Designing a minibinder against an IPT/TIG domain-containing protein

The target is an IPT/TIG domain-containing protein from Rubrobacteraceae, and the sequence here may be a single domain of it. The binding site is a largely polar surface of helix, strand and loop residues.

Target sequence: MSRRRRRRGPGSAKGRNRGGPRRRILITSASPTGEVKGPGTTIQAFVEAMDGSYLSRHDIDVYLDGQDMRFSYGRSSGRLTCSTGSLSSGTHTVEVEAYTEDDNGNSKTGRKRWTFMIKK

Starting binder, 76 residues: NELEEQERRGSQLRARLIRFYKHLLRALRALARQARDPEERAFYKRQHEYYFEISEELVDLDERLEEEARRRRRRQ

Predicted complex (target, then binder):
């Protein structure tokens, strides 16, 4: 009778939100954003399409101080991680860009830039 | 030493290949979108699926090799 009584995760809400002005990819929970005790850090963010569709690592670029970076991306979780290795002291700039298309060719995009500081 | 140099060259090659496949996959998606003929569109979608799997295997391999290299350097 009551199959809806199971506690379903928010996955069933994916793709229902059409309130955004465009097909946006949200880049949230960006870290680090403050001082980091060096020598390096792990850059993290969540990268998720607003319509609830999945992205792949091929849809995403990560730049650190303008340089292409290796990163890992979990399709189901939307979690991006990027180990930096050793960095010079001072301010570093991260940029994450995401681009894909839906089945009709409509663009979905997102971009976020932030900074953190390495203190050795 | 030669082992460390080989690791660096291999790592650089893998990074370039991963970047190449990213561009290829984007191009194949665009070609599928531009195709007016349904058979041509299907061809580009199949090519995209094919190279997508190859690229996924390459990235998985790269992650393993990079982790192994880090472990070796710590033991030394």
């Amino acid at each position: 009778m009551s199959r809806r009584r199971r506690r379903r995760g928010p996955g069933s809400a994916k793709g229902r939100n059409r309130g955004g002005p465009r097909r946006r990819i949200l880049i949230t929970s960006a870290s680090p954003t403050g001082e980091v005790k060096g020598p390096g850090t792990t850059i993290q963010a969540f990268v998720e399409a607003m319509d609830g569709s999945y992205l792949s690592r091929h849809d995403i670029d990560v730049y650190l101080d303008g340089q292409d970076m290796r990163f890992s991306y979990g399709r189901s979780s939307g979690r991006l991680t990027c180990s930096t290795g050793s960095l010079s002291s001072g301010t570093h700039t991260v940029e994450v860009e995401a681009y894909t298309e839906d089945d009709n060719g409509n663009s979905k995009t997102g971009r976020k830039r932030w900074t953190f500081m390495i203190k050795k | 030493n030669e082992l460390e140099e080989q690791e660096r060259r291999g790592s650089q090659l893998r990074a370039r290949l991963i970047r190449f496949y990213k561009h290829l996959l984007r191009a194949l998606r665009a070609l599928a979108r531009q195709a007016r003929d349904p058979e041509e569109r299907a061809f580009y979608k199949r090519q995209h699926e094919y190279y997508f799997e190859i690229s996924e295997e390459l990235v998985d391999l790269d992650e393993r090799l990079e982790e192994e290299a880090r472990r070796r350097r710590r033991r030394q």

Every structure here is computed, and every effect on binding is a judgment drawn from a predicted interface, with nothing measured.

At the start, the binder's first helix offers R19, K22, R26, R29 and R33 to the target's acidic D68, D61, D59 and E101. Its second helix sets acidic side chains against target R57 and R70, and both helices touch target H58. Each trial mutates the parent, meaning the best design so far, and is compared with it.

Trial 1. Q: What does R19N/K22R/E63Q do to the starting design? A: It is predicted to be harmful, and the parent stays. In the parent, binder R19, K22 and E63 form salt bridges with target D68, D61 and R57, respectively. The variant cannot be placed on the target reliably, so its contacts are unknown. Removing two of those charges is a plausible cause, though no single mutation can be blamed.

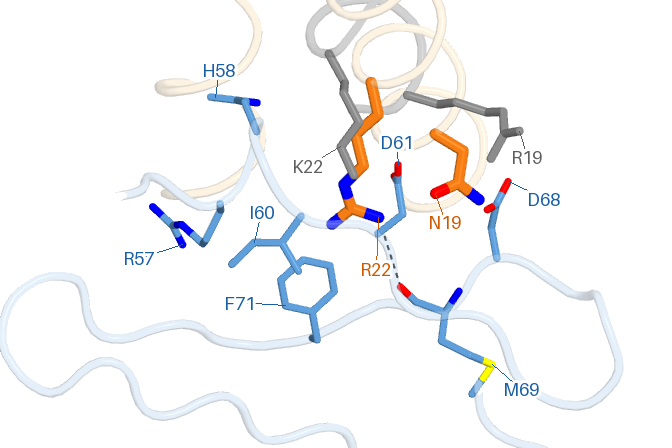
K22R and R19N near target H58, I60, D61 and D68, with old side chains gray, new ones orange and target residues blue. Throughout, dashed lines are the polar contacts of just the one model drawn; only those that persist from model to model count as bonds in the text.

Trial 2. Q: How does E63L fare on its own? A: It comes out far ahead in the prediction and becomes the parent. On the second helix, the glutamate makes a salt bridge with target R57 and a hydrogen bond to target S72. Leucine gives up both and rests against target F71 and S72. This spot apparently rewards nonpolar packing more than a charge pair, perhaps because binder E56 and D60 already serve target R57.

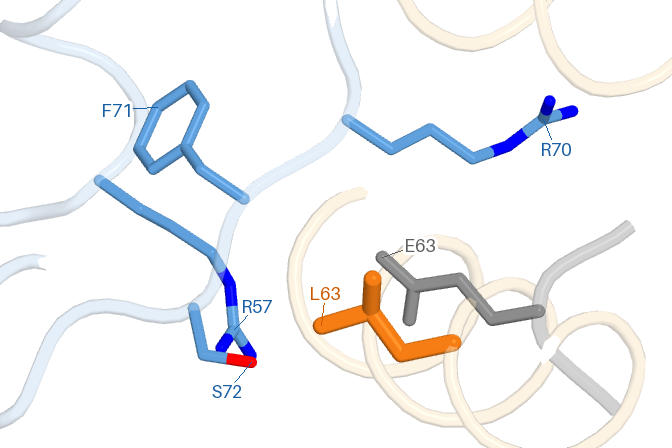
E63L beside target R57, R70, F71 and S72.

Trial 3. Q: What should we expect from S11Y/F52V/E56N? A: The set is predicted to diminish binding greatly and is dropped. In the parent, binder S11 hydrogen bonds to target R70, binder F52 lies against target S56 and H58, and binder E56 engages target R57 and H58. The variant has no dependable bound arrangement. Disturbing three attachment points together may be more than the interface tolerates.

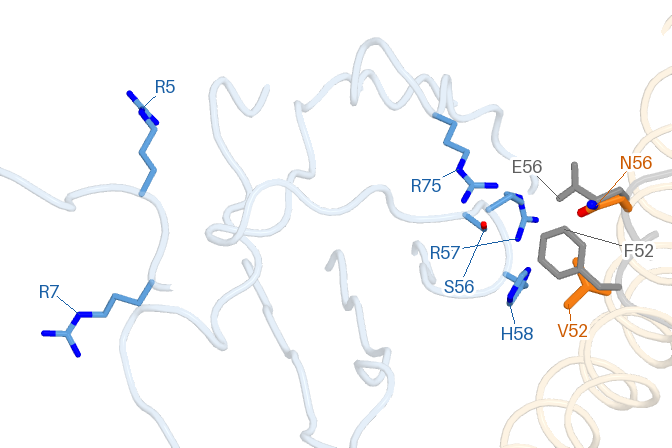
F52V and E56N near target S56, R57, H58 and R75.

Trial 4. Q: And what of F52E/V59A/L61K? A: It is predicted to be helpful, and all three mutations are carried forward. Binder E52 still touches target H58 and adds a hydrogen bond to target S56, which a phenylalanine side chain cannot make. Binder A59 meets target R57 as the valine does, while position 61 has no lasting contact either way. The hydrogen bond is an attractive explanation, but it is not tested alone.

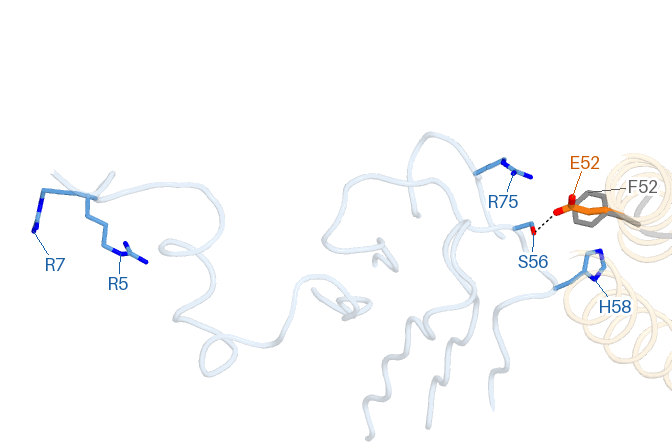
F52E near target S56, H58 and R75.

Trial 5. Q: Where does Q6L/E53P leave the design? A: This pair comes out ahead in the prediction and joins the parent. Neither position holds a steady contact with the target, before or after. Elsewhere, binder R26 regains a hydrogen bond to the backbone of target H58. Proline usually disrupts or bends a helix, so it might adjust how the binder sits, but contacts at the mutated positions do not explain the gain.

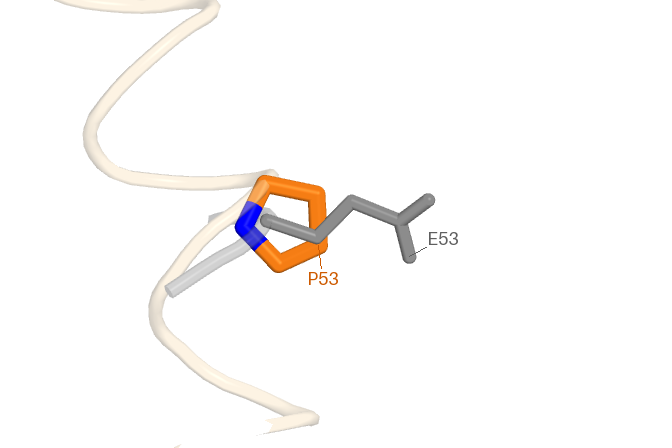
E53P, with no target residue near enough to draw.

Trial 6. Q: What follows from H48Y? A: It is predicted to be harmless, with no clear benefit, so the parent is unchanged. The histidine, on the second helix, only grazes target H58. The longer tyrosine lies against that residue and hydrogen bonds to it. An added contact evidently does not guarantee a better prediction.

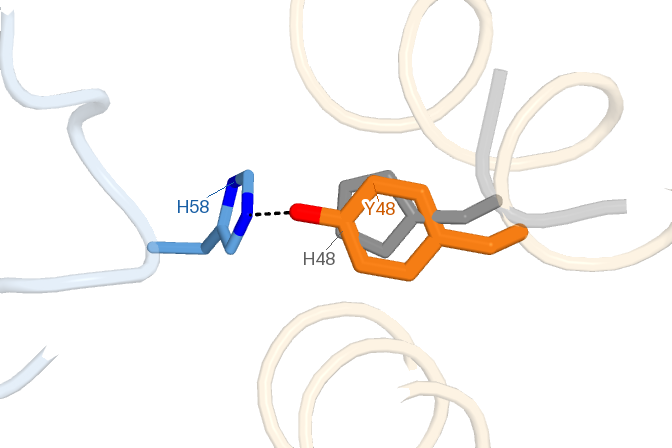
H48Y beside target H58.

Trial 7. Q: How does the binder respond to E56R/A59L/E66I? A: It comes out far behind in the prediction, and the set is discarded. In the parent, binder E56 and E66 pair with target R57 and R70, and binder A59 touches target R57. The variant binds in a different modelled position: its R56 pairs with target E95 and E97 near the like charge of target R111, its L59 meets target T109, and its I66 meets target R23 and R24. Losing two acids that face arginines probably undermines the original placement.

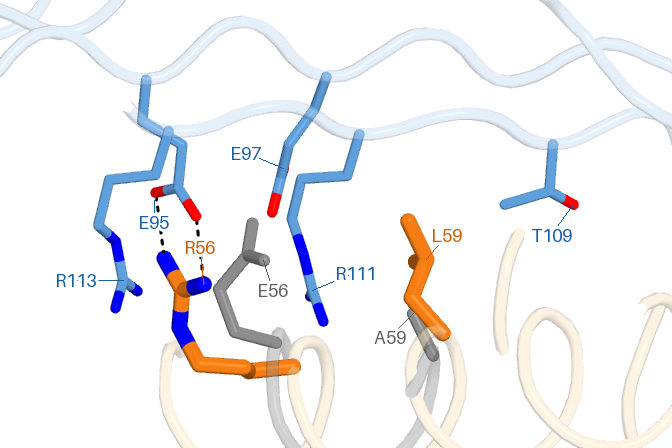
E56R and A59L near target E95, E97, T109 and R111, with the old binder laid onto the new pose.

Trial 8. Q: What is the effect of E5R/R9L/L28Y? A: The prediction is about level with the parent, which stays. None of these first-helix positions keeps a contact with the target in either form. That may be why such large changes in charge and size matter so little.

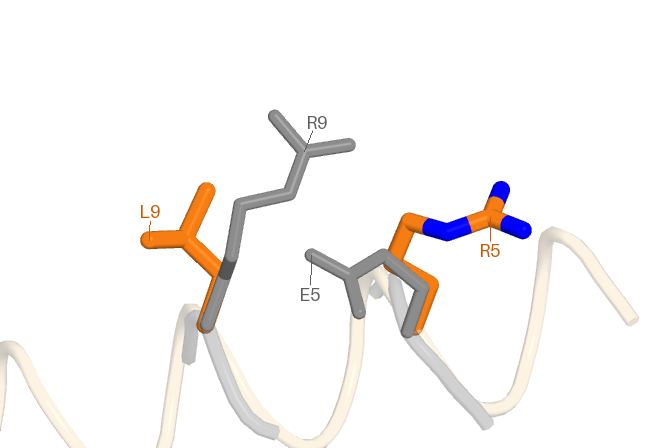
E5R and R9L, with no target residue within drawing range.

Trial 9. Q: What happens with L25A/E52I/R70D? A: Binding is predicted to diminish, and the mutations are left behind. Alanine at binder position 25 loses the leucine's contact with target H58. Binder I52 still touches that histidine but cannot hydrogen bond to target S56. The binder's own R70 only brushes target S83, and aspartate there has no stable contact. Thinner support around target H58 and S56 seems the likeliest cost.

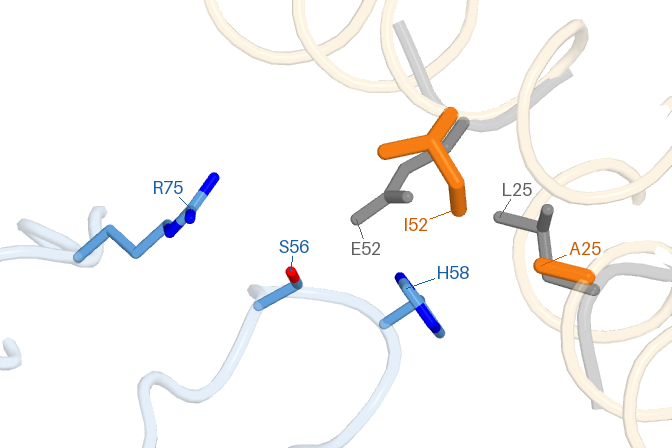
E52I and L25A near target S56, H58 and R75.

Trial 10. Q: How does R33Y/E56Y/D62E compare with the parent? A: It is predicted to be very harmful and is not kept. The parent's R33, E56 and D62 form salt bridges with target E101, R57 and R70, respectively. The two tyrosines remove charges, while D62E lengthens a side chain and keeps its charge. Lost charge pairing is a reasonable guess, but the variant's placement is too uncertain to read contacts from.

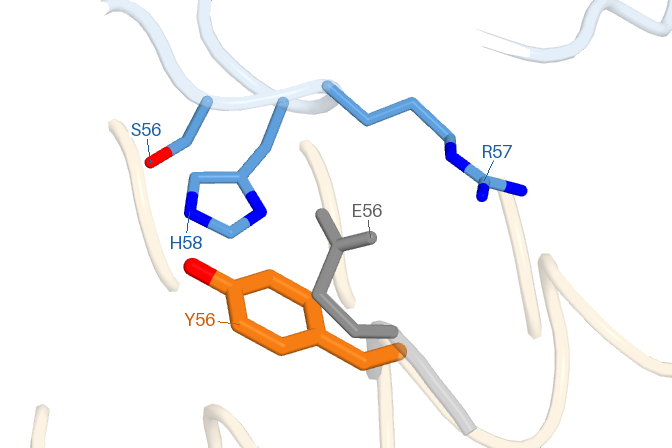
E56Y near target S56, R57 and H58, with the variant laid onto the parent's pose.

Trial 11. Q: What does the charge reversal R64E do? A: Predicted binding is essentially unchanged, and the parent stands. Although it neighbors binder L63, position 64 makes no sustained target contact with either charge. Successive side chains on a helix point about 100 degrees apart, so neighbors can have very different roles.

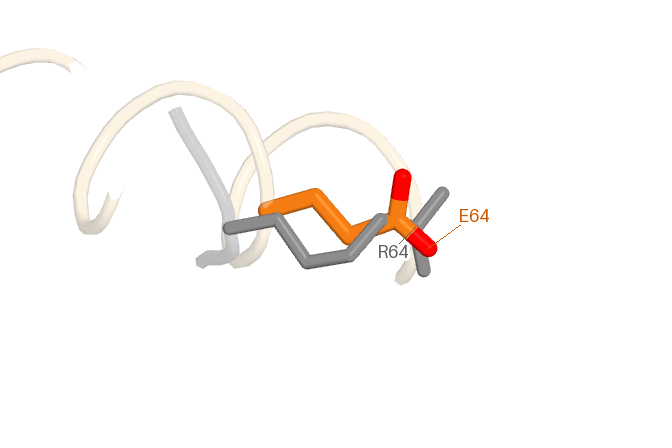
R64E, with no target residue close enough to show.

Trial 12. Q: What about R19K/E52D/L63F? A: The variant falls far behind in the prediction and is set aside. Binder K19 makes a salt bridge with target D68, which the arginine hardly reaches in this parent. Binder D52 trades target S56 and H58 for a salt bridge with target R75. Binder F63 adds target T81 to its packing partners, and binder E67 gains a hydrogen bond to target S83. These additions do not explain so large a loss. The shorter acid's departure from target S56 and H58 may matter, or the phenylalanine may fit poorly.

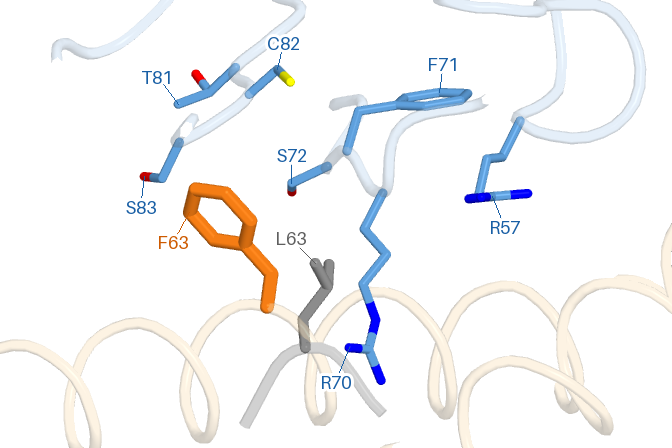
L63F near target F71, S72, T81 and S83.

Trial 13. Q: What comes of I18V/H48Y/E49A? A: The combination is predicted to boost binding and becomes the parent. Binder Y48 again replaces a glancing contact with packing and a hydrogen bond to target H58. Binder positions 18 and 49 have no steady target contact before or after. Since H48Y alone is neutral in trial 6, the gain appears to need at least one of the other mutations, perhaps acting indirectly or together with the tyrosine.

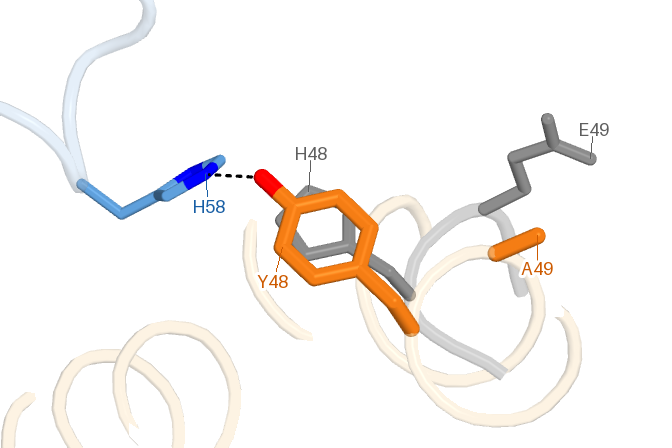
H48Y and E49A near target H58.

Trial 14. Q: Which way does V18I/L63E move the prediction? A: It is predicted to be harmful, so the parent keeps V18 and L63. Binder E63 recovers its salt bridge with target R57 and still touches target S72, but loses target F71. Binder position 18 stays out of steady contact. The result agrees with the preference for leucine in trial 2, although V18I may contribute.

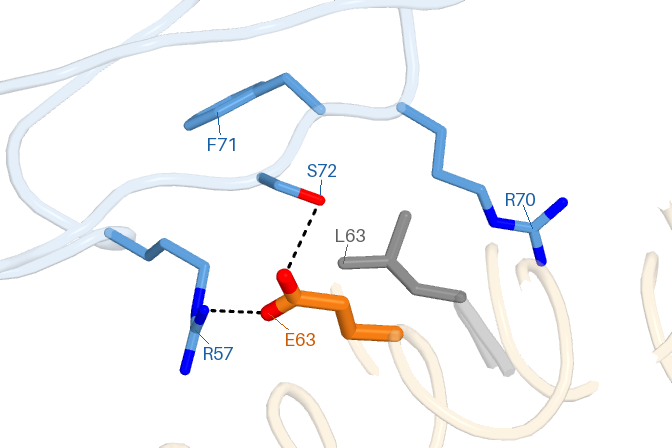
L63E beside target R57, R70, F71 and S72.

Trial 15. Q: How does R19K/L25Q/Y48D turn out? A: It is predicted to diminish binding sharply and is not adopted. Binder K19 keeps the salt bridge with target D68, and binder Q25 still touches target H58 while adding a hydrogen bond. Binder D48, however, loses the tyrosine's hold on that histidine. Elsewhere, binder S55 gains a hydrogen bond to target H58, binder E52 stops packing against it, and binder R29 loses its hydrogen bond to target T100 and its packing with target E101. New polar contacts seem a poor substitute for the leucine and aromatic ring around the histidine.

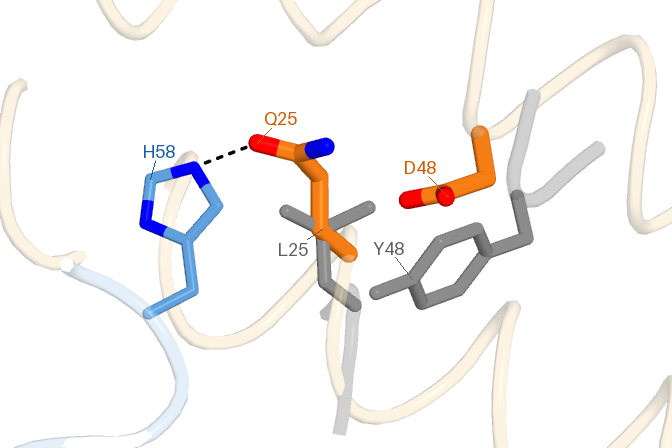
L25Q and Y48D around target H58.

Trial 16. Q: What do we get from A59S/L63E/E67A? A: It comes out behind in the prediction, leaving the parent in place. Binder S59 touches target R57 as alanine does, and binder position 67 has no lasting contact either way. Binder E63 pairs with target R57 and hydrogen bonds to target S72, again giving up target F71. The binder also loses its R19 salt bridge to target D68, along with its Y48 hydrogen bond and E52 packing at target H58. Removing the leucine is the leading suspect, though it is not isolated here.

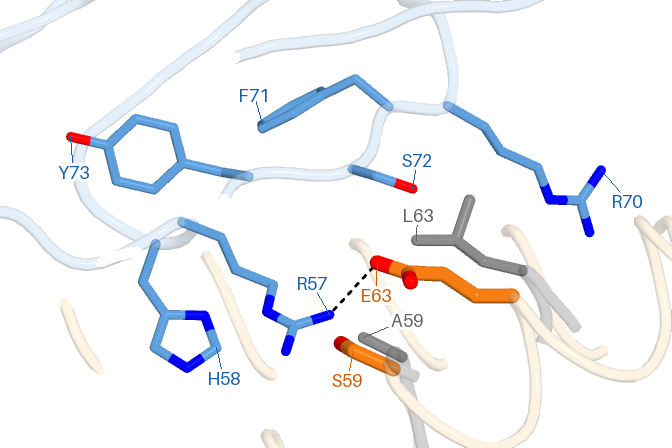
L63E and A59S near target R57, H58, F71 and S72.

The best design is the parent from trial 13, carrying Q6L/I18V/H48Y/E49A/F52E/E53P/V59A/L61K/E63L. It comes out far ahead of the start in the prediction, and its interface is modelled with confidence.

Final sequence: NELEELERRGSQLRARLVRFYKHLLRALRALARQARDPEERAFYKRQYAYYEPISEELADKDLRLEEEARRRRRRQ

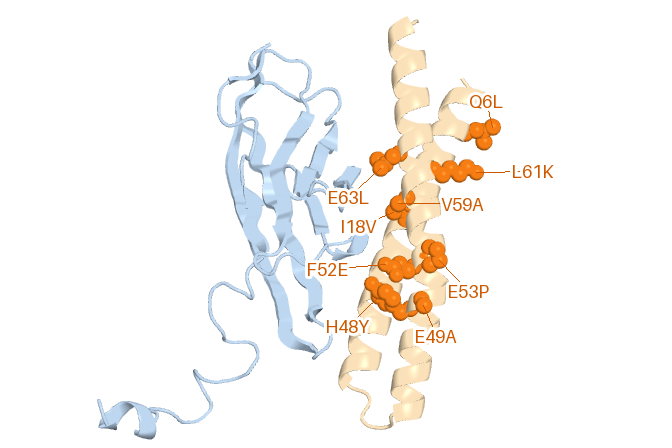
The whole final complex, with the target pale blue, the binder pale orange and side chains that differ from the start as orange spheres.

What, then, does this target want from a binder? The predictions favor two complementary charged faces. On the first helix, binder R19, K22, R26, R29 and R33 meet target D68, D61, D59 and E101, while binder S11 hydrogen bonds to target R70. On the second, acids at binder positions 60, 62 and 66 pair with target R57 and R70. Binder E56 also looks worth keeping: although it is not among the final design's contacts, every set that replaces it comes out far behind.

The clearest single preference is leucine at binder position 63, against target F71 and S72. Around target H58, the favored designs carry binder L25, Y48 and E52, with a small A59 against target R57, though the support for these comes from combined mutations. The predictions argue against returning binder position 63 to glutamate, stripping charges from the other salt bridges, or thinning the packing around target H58. They also caution against trusting an added hydrogen bond or salt bridge as a sign of improvement.